# Fitting a nanobody to 5-hydroxyisourate hydrolase

This site on 5-hydroxyisourate hydrolase from Mergibacter septicus posed a mixed chemical problem. Its strands and loops set leucines and aromatic rings among hydroxyls, histidines and an arginine. A binder had to cover the greasy surface while compensating any polar groups that it stripped of water.

Target sequence: MPHLSTHILDLNLGKPAVNVKVELYQQQHDQGWLQLDQQLTNGEGRINRFNLSVPASLKSTLTHCYKLRFYSGEYYSPQFSFYPYIDILFQLDPTQSDYHIPLTLSPFGYSTYRGC

Starting nanobody: QVQLQESGGGLVQAGGSLRLSCAASGTILSTGDVGWYRQAPGKEREFVATILVSGITDYADSVKGRFTISRDNAKNTVYLQMNSLKPEDTAVYYCAVAPMDGGLKMYWGQGTQVTVSS

The predicted pose of the binder on its target:
């Protein structure tokens, strides 16, 4: 089972973004989304390991496409933020065991990439 | 080690202008998200401006329309142009960078003093 993590930096504070809600979804063949996990970032702005487990009966309905939903708007509230949330879609490569998806946040922009 | 160096601070009269520079060795300032922050005596450090690798910028409400952050990739330098300065802009100004290396660690400069007299 792959190891999936994230790390969020709040550029307005120059500090880790703590208590950001992040949801993990896996795409279904009918283009729907199955929620696999939901966590809050810790005191270092991290979620160290998402739960990617699915019941065996559902595996045939799912693709290899995933998304993370970052609730950045709630995090900045009541300060205005242009993004109510940020969805980042990605595919898992079956030959890789570790995925890290870092995110830098500001109210009007973000940066993300596949980390190490 | 990553070292950032601010310059361009000093004493200026209210209504005046200063341009701060942030320099580093290598390409860290052209390949990372960069911010300017300031700290007045007895106060917490506060956000001033950011420029993302994409070129998107953001500003604190207190400086919008007066300050401009910019990046010169050829010189690996980030600037903060400060116009219409006010006494409440008096602070130590720091640049910081979050490199795109997955760790999202902020690297901070030593700071440069800006003093705005009335």

All structures and binding effects here were computed, and would need confirming by experiment. Numbering is sequential along each chain, without an antibody scheme. Each trial edited the best design so far, called the template.

## Trial 1: Leu52Met

Against the template, Leu52Met was computed to be neutral for binding. In CDR2, leucine lay against target Gly109 and Tyr110. The more flexible methionine also reached target Leu11, but brought no net benefit and was not kept.

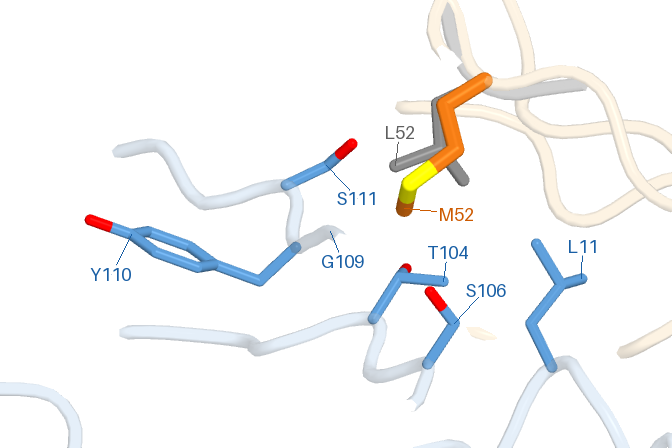
Leu52Met, with the old side chain gray, the new one orange, and target residues including Leu11, Gly109 and Tyr110 blue. In every panel, a dashed line is a polar contact in that particular model; only those that persist from model to model count as bonds in the text.

## Trial 2: Gly102Val

The Gly102Val variant underperformed the template in predicted binding. This CDR3 glycine had hydrogen-bonded through its backbone to target His100 and Tyr113. A branched side chain may have crowded that approach, although the variant could not be placed reliably enough to tell.

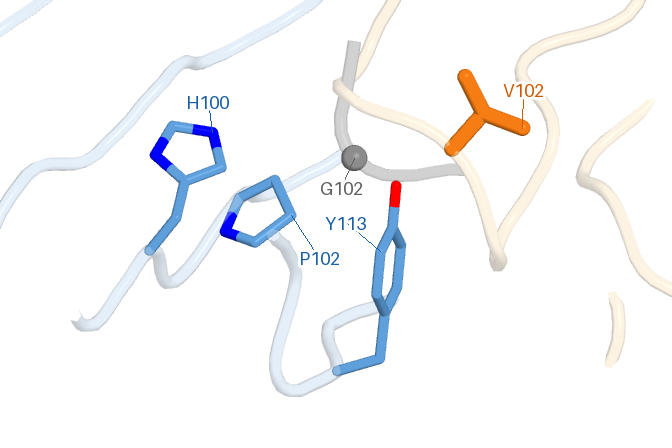
Gly102Val beside target His100, Pro102 and Tyr113.

## Trial 3: Pro99Arg + Gly103Glu

Carrying Pro99Arg + Gly103Glu, the binder matched the template's modelled affinity. In CDR3, residue 99 still only grazed target Tyr113. Glu103 exchanged glycine's backbone hydrogen bond to target His7 for a salt bridge with Arg46, while binder Asp101 and Gly102 lost their backbone bonds to the target. Gains and losses may have cancelled, and the template stood.

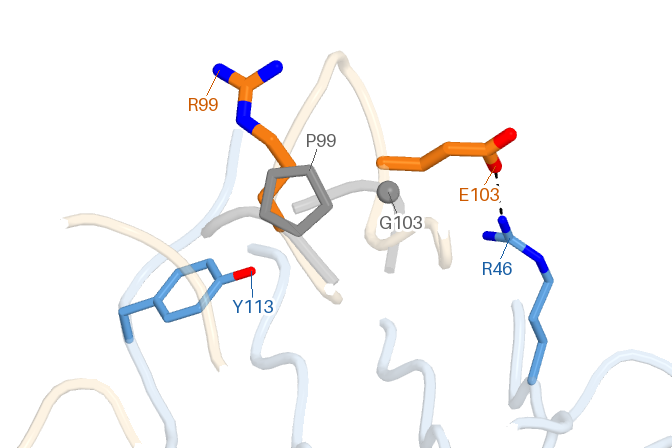
Pro99Arg + Gly103Glu with target Arg46 and Tyr113.

## Trial 4: Asp33Glu

Here Asp33Glu lowered predicted binding. Asp33, in CDR1, had touched target Leu11 and hydrogen-bonded to Thr104 and Ser111. The variant gave no trustworthy pose, but because glutamate kept the charge, its extra length was the likely difficulty.

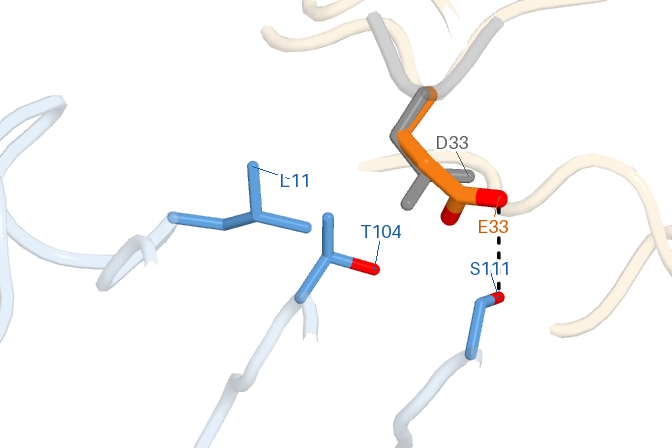
Asp33Glu beside target Leu11, Thr104 and Ser111.

## Trial 5: Leu52Phe

Once Leu52Phe was made, the modelled interaction stayed about as strong as the template's. Like methionine, the ring added target Leu11 to the contacts with Gly109 and Tyr110. The position seemed to accept more hydrophobic bulk without rewarding it, and leucine remained.

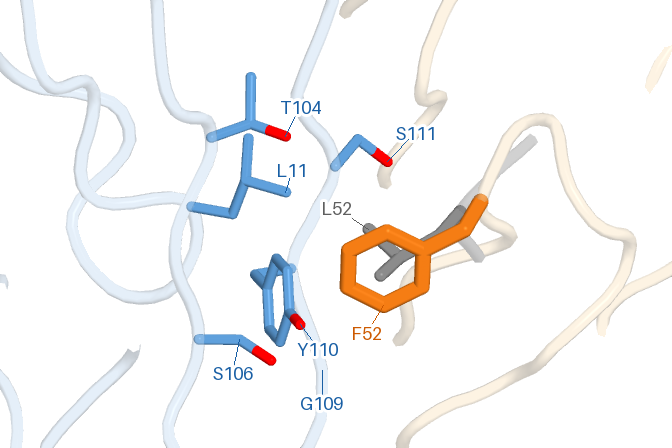
Leu52Phe with target Leu11, Gly109 and Tyr110.

## Trial 6: Gly102Lys

For Gly102Lys, predicted binding was lower. No dependable pose showed what became of the backbone bonds to target His100 and Tyr113. With lysine and valine both disfavored, the loop probably needed glycine's small size or backbone freedom.

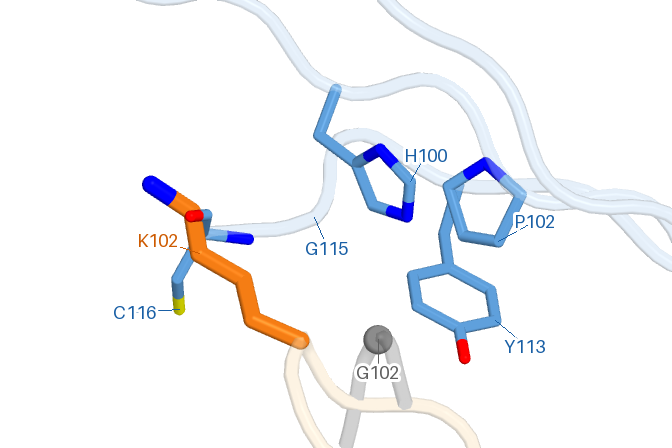
Gly102Lys laid onto the earlier design's pose, near target His100, Tyr113 and Cys116.

## Trial 7: Leu52Met + Gly103Asp

Leu52Met + Gly103Asp was computed to improve binding, and the pair entered the template. Met52 again reached target Leu11. Asp103 formed a salt bridge with target Arg46 and hydrogen bonds to His7 and His100, where glycine had offered only a backbone bond to His7. Binder Leu104 gained a backbone bond to target His7, while binder Gly102 lost its bond to target His100.

Since Leu52Met alone had been neutral, the gain pointed to aspartate. Its short carboxylate apparently suited this cluster of arginine and histidines.

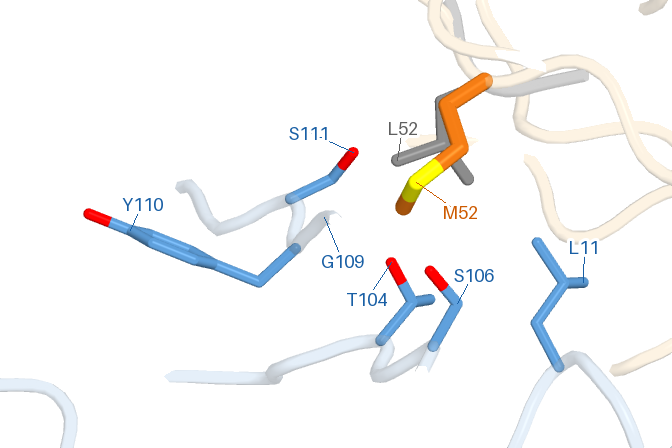
Leu52Met among target Leu11, Gly109 and Tyr110.

## Trial 8: Thr50Phe + Ile56Val

The Thr50Phe + Ile56Val variant paralleled the template in predicted binding. In CDR2, Phe50 kept threonine's contact with target Leu11 and added Ser106. Val56 skimmed target Phe108, as isoleucine had, and also Gly109. Binder Asp58 lost its hydrogen bond to target Asn12. Neither edit was retained.

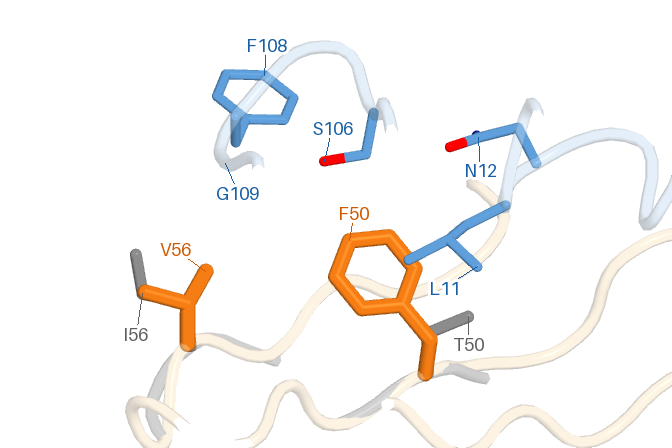
Thr50Phe + Ile56Val with target Leu11, Ser106 and Phe108.

## Trial 9: Ile56Thr + Asp101Glu

Carrying Ile56Thr + Asp101Glu, the binder was predicted to bind more strongly, and it became the template. The contacts did not explain why. Residue 56 still only brushed target Phe108, residue 101 kept its backbone bond to target Tyr113, and binder Asp58 lost its bond to target Asn12. Neither edit could be credited separately.

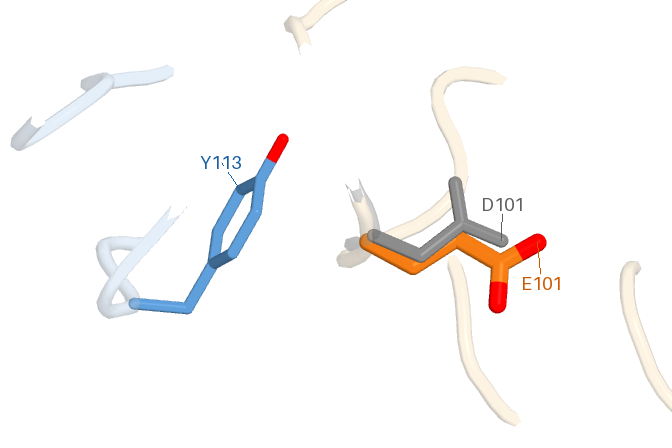
Asp101Glu beside target Tyr113.

## Trial 10: Met52Leu + Leu104Trp

Here Met52Leu + Leu104Trp sharply lowered computed binding. Leu52 gave up target Leu11. In CDR3, Leu104 had nestled against target His7, Leu9, Pro102 and Thr104, whereas tryptophan traded Leu9 and Thr104 for His100 and Tyr113. Next door, binder Asp103 lost its hydrogen bonds to the target histidines. Leucine and methionine had been equivalent at 52 earlier, so the bulky indole was the likelier cause.

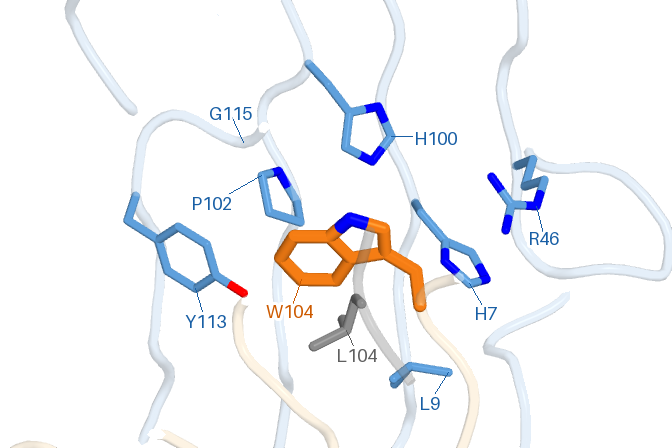
Leu104Trp among target His7, Leu9, His100, Pro102 and Tyr113.

## Trial 11: Met52Thr

Once Met52Thr was made, the predicted interaction weakened. Methionine had spanned target Leu11, Gly109 and Tyr110, while threonine made only glancing contact with Ser111. It was probably too short and polar to cover this patch.

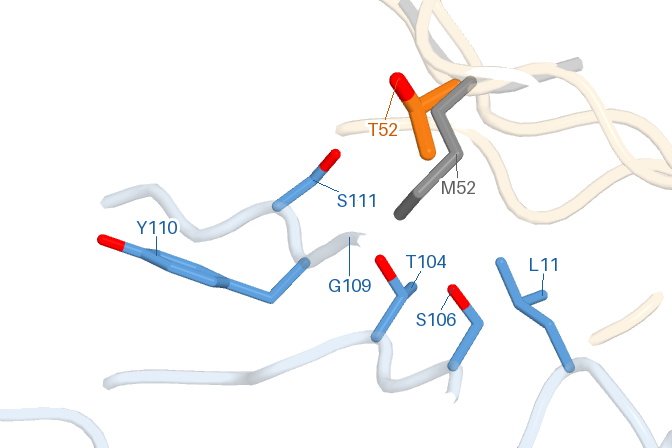
Met52Thr with target Leu11, Gly109, Tyr110 and Ser111.

## Trial 12: Asp33Thr + Asp103Ser

For Asp33Thr + Asp103Ser, modelled binding was far lower. Thr33 still touched target Leu11 but lost the hydrogen bonds to Thr104 and Ser111. Ser103 bonded to the backbone of target Cys116, abandoning His7, His100 and Arg46. Neutral hydroxyls did not reproduce the carboxylates' contacts, though this trial could not apportion the damage.

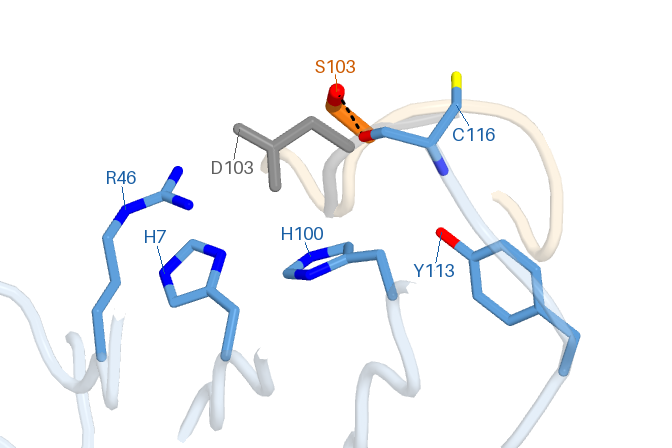
Asp103Ser with target His7, Arg46, His100 and Cys116.

## Trial 13: Asp33Ser

Against the template, Asp33Ser was computed to be strongly negative for binding. Contact with target Leu11 survived, but the hydrogen bonds to Thr104 and Ser111 vanished. This single edit suggested that a small polar group was insufficient, and that these target hydroxyl residues favored a charged acceptor with aspartate's reach.

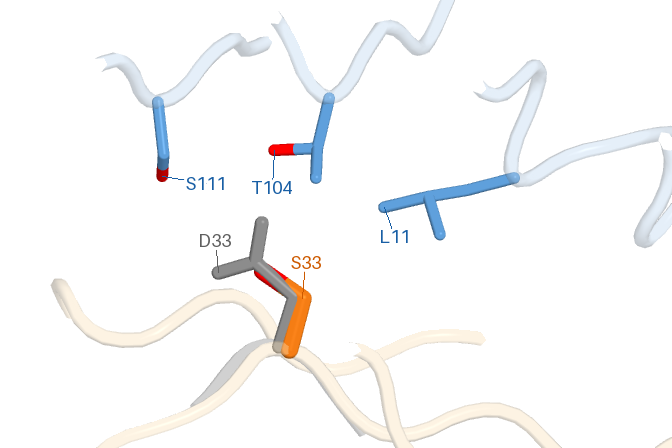
Asp33Ser beside target Leu11, Thr104 and Ser111.

## Trial 14: Met52Leu + Glu101Asn

The Met52Leu + Glu101Asn variant ran level with the template in predicted binding and was not adopted. Leu52 lost target Leu11 but held Gly109 and Tyr110. Asn101 preserved the bond to target Tyr113, which came from the binder's backbone and so plausibly needed no side-chain charge.

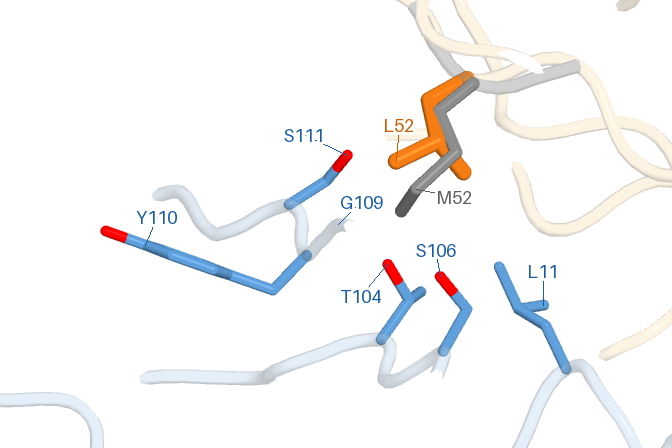
Met52Leu with target Leu11, Gly109 and Tyr110.

## Trial 15: Asp33Leu + Glu101Tyr

Carrying Asp33Leu + Glu101Tyr, the binder had a far weaker predicted interaction than the template. Its placement was too uncertain to read contacts from. Leucine's side chain could not have replaced aspartate's hydrogen bonds to target Thor104 and Ser111, although the tyrosine may also have contributed.

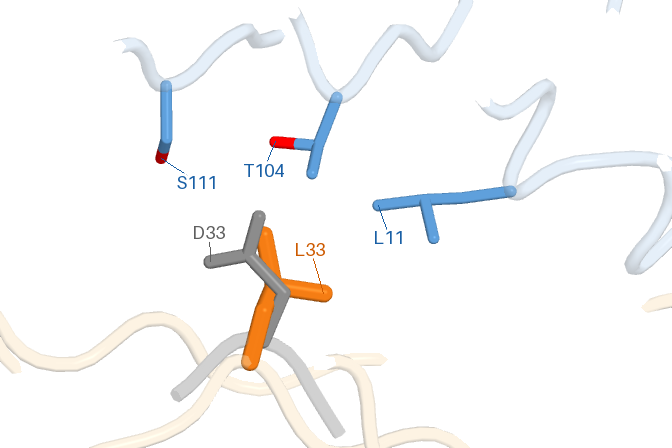
Asp33Leu beside target Leu11, Thor104 and Ser111.

## Trial 16: Pro99Gly + Leu104Met

Here Pro99Gly + Leu104Met kept computed binding steady, leaving the template unchanged. Residue 99 remained at the fringe of target Tyr113. Met104 preserved leucine's contacts and added target Ile8 and Leu103, plus a backbone bond to Tyr113. A pliable chain seemed to fit where tryptophan had not.

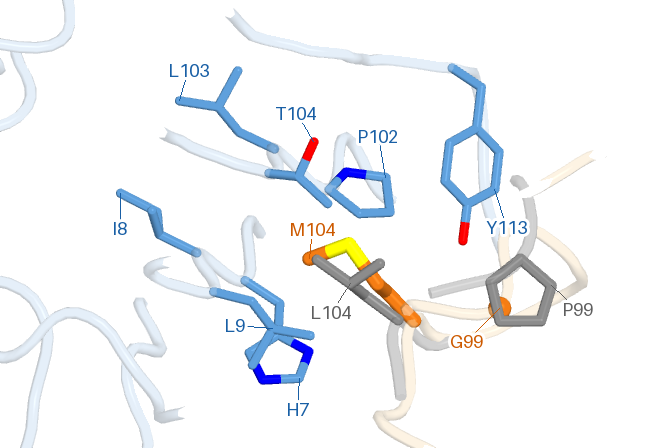
Pro99Gly + Leu104Met with target His7, Leu9, Pro102 and Tyr113.

## Trial 17: Asp33Tyr + Glu101Met

Once Asp33Tyr + Glu101Met was introduced, the modelled interaction was severely undermined. Tyr33 touched target Leu11 without aspartate's hydrogen bonds, and Met101 lost the backbone bond to target Tyr113. Binder Phe47 also left target Asn12, and binder Met52 left target Leu11 and Gly109. The large ring may have wedged the surfaces apart, but the edits were not separated.

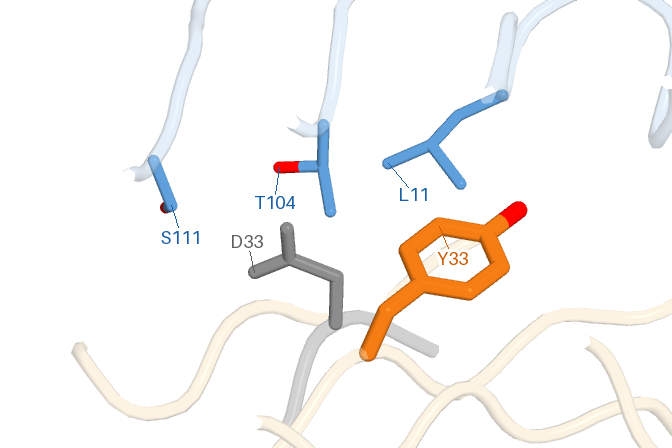
Asp33Tyr beside target Leu11, Thr104 and Ser111.

## Trial 18: Thr31Ile

For Thr31Ile, predicted binding was higher, and the edit was kept. Neither side chain at this CDR1 position made lasting contact with the target. Elsewhere, binder Asp33 traded its hydrogen bond to target Thr104 for packing, binder Met52 reached that same threonine, and binder Asp58 regained target Asn12. Binder Glu101 lost its bond to target Tyr113. An indirect effect on loop shape was possible, but the contacts offered no clear explanation.

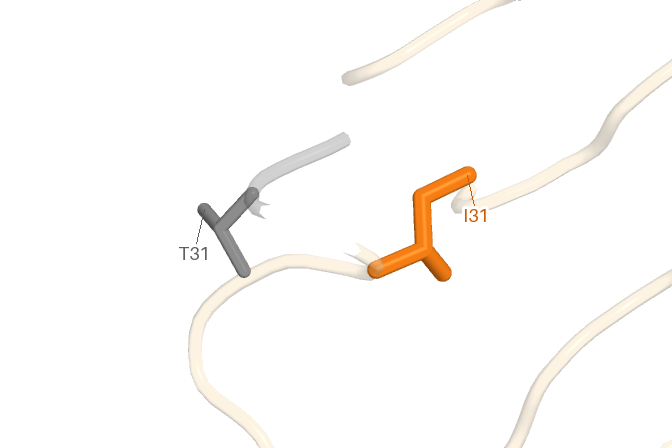
Thr31Ile, with the old binder laid onto the new pose and no target residue close enough to draw.

## What the target asked of a binder

The best design carried Thr31Ile + Leu52Met + Ile56Thr + Asp101Glu + Gly103Asp. It was predicted to bind far better than the starting nanobody, with a confidently modelled interface.

Final sequence: QVQLQESGGGLVQAGGSLRLSCAASGTILSIGDVGWYRQAPGKEREFVATIMVSGTTDYADSVKGRFTISRDNAKNTVYLQMNSLKPEDTAVYYCAVAPMEGDLKMYWGQGTQVTVSS

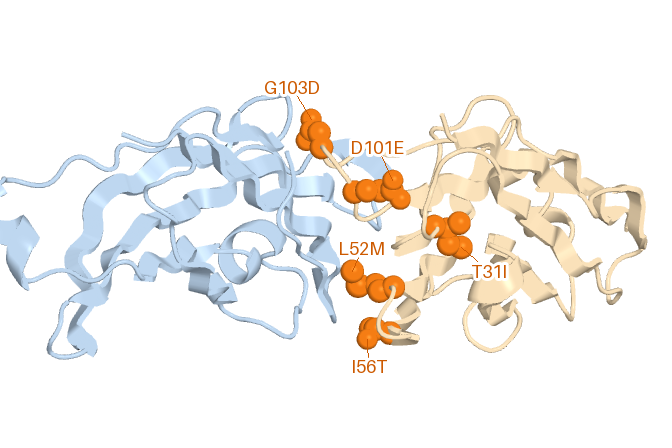
The whole final complex, with the target pale blue, the binder pale orange, and side chains that differ from the start as orange spheres.

The predictions favored short carboxylates at the polar parts of the site: binder Asp33 against target Thr104 and Ser111, and binder Asp103 against target His7, His100 and Arg46. They also favored a sizeable hydrophobic residue at binder position 52 (methionine, leucine or phenylalanine), leucine or methionine at 104, and glycine at 102. Binder positions 56, 99 and 101 appeared more permissive, and Ile31 helped for reasons that remained unclear.

The changes to avoid, by these predictions, were adding a side chain at 102, shortening 52 to threonine and, probably, placing tryptophan at 104. Above all, the models favored leaving Asp33 alone, since every variant that replaced it lost predicted binding, even when the charge was preserved.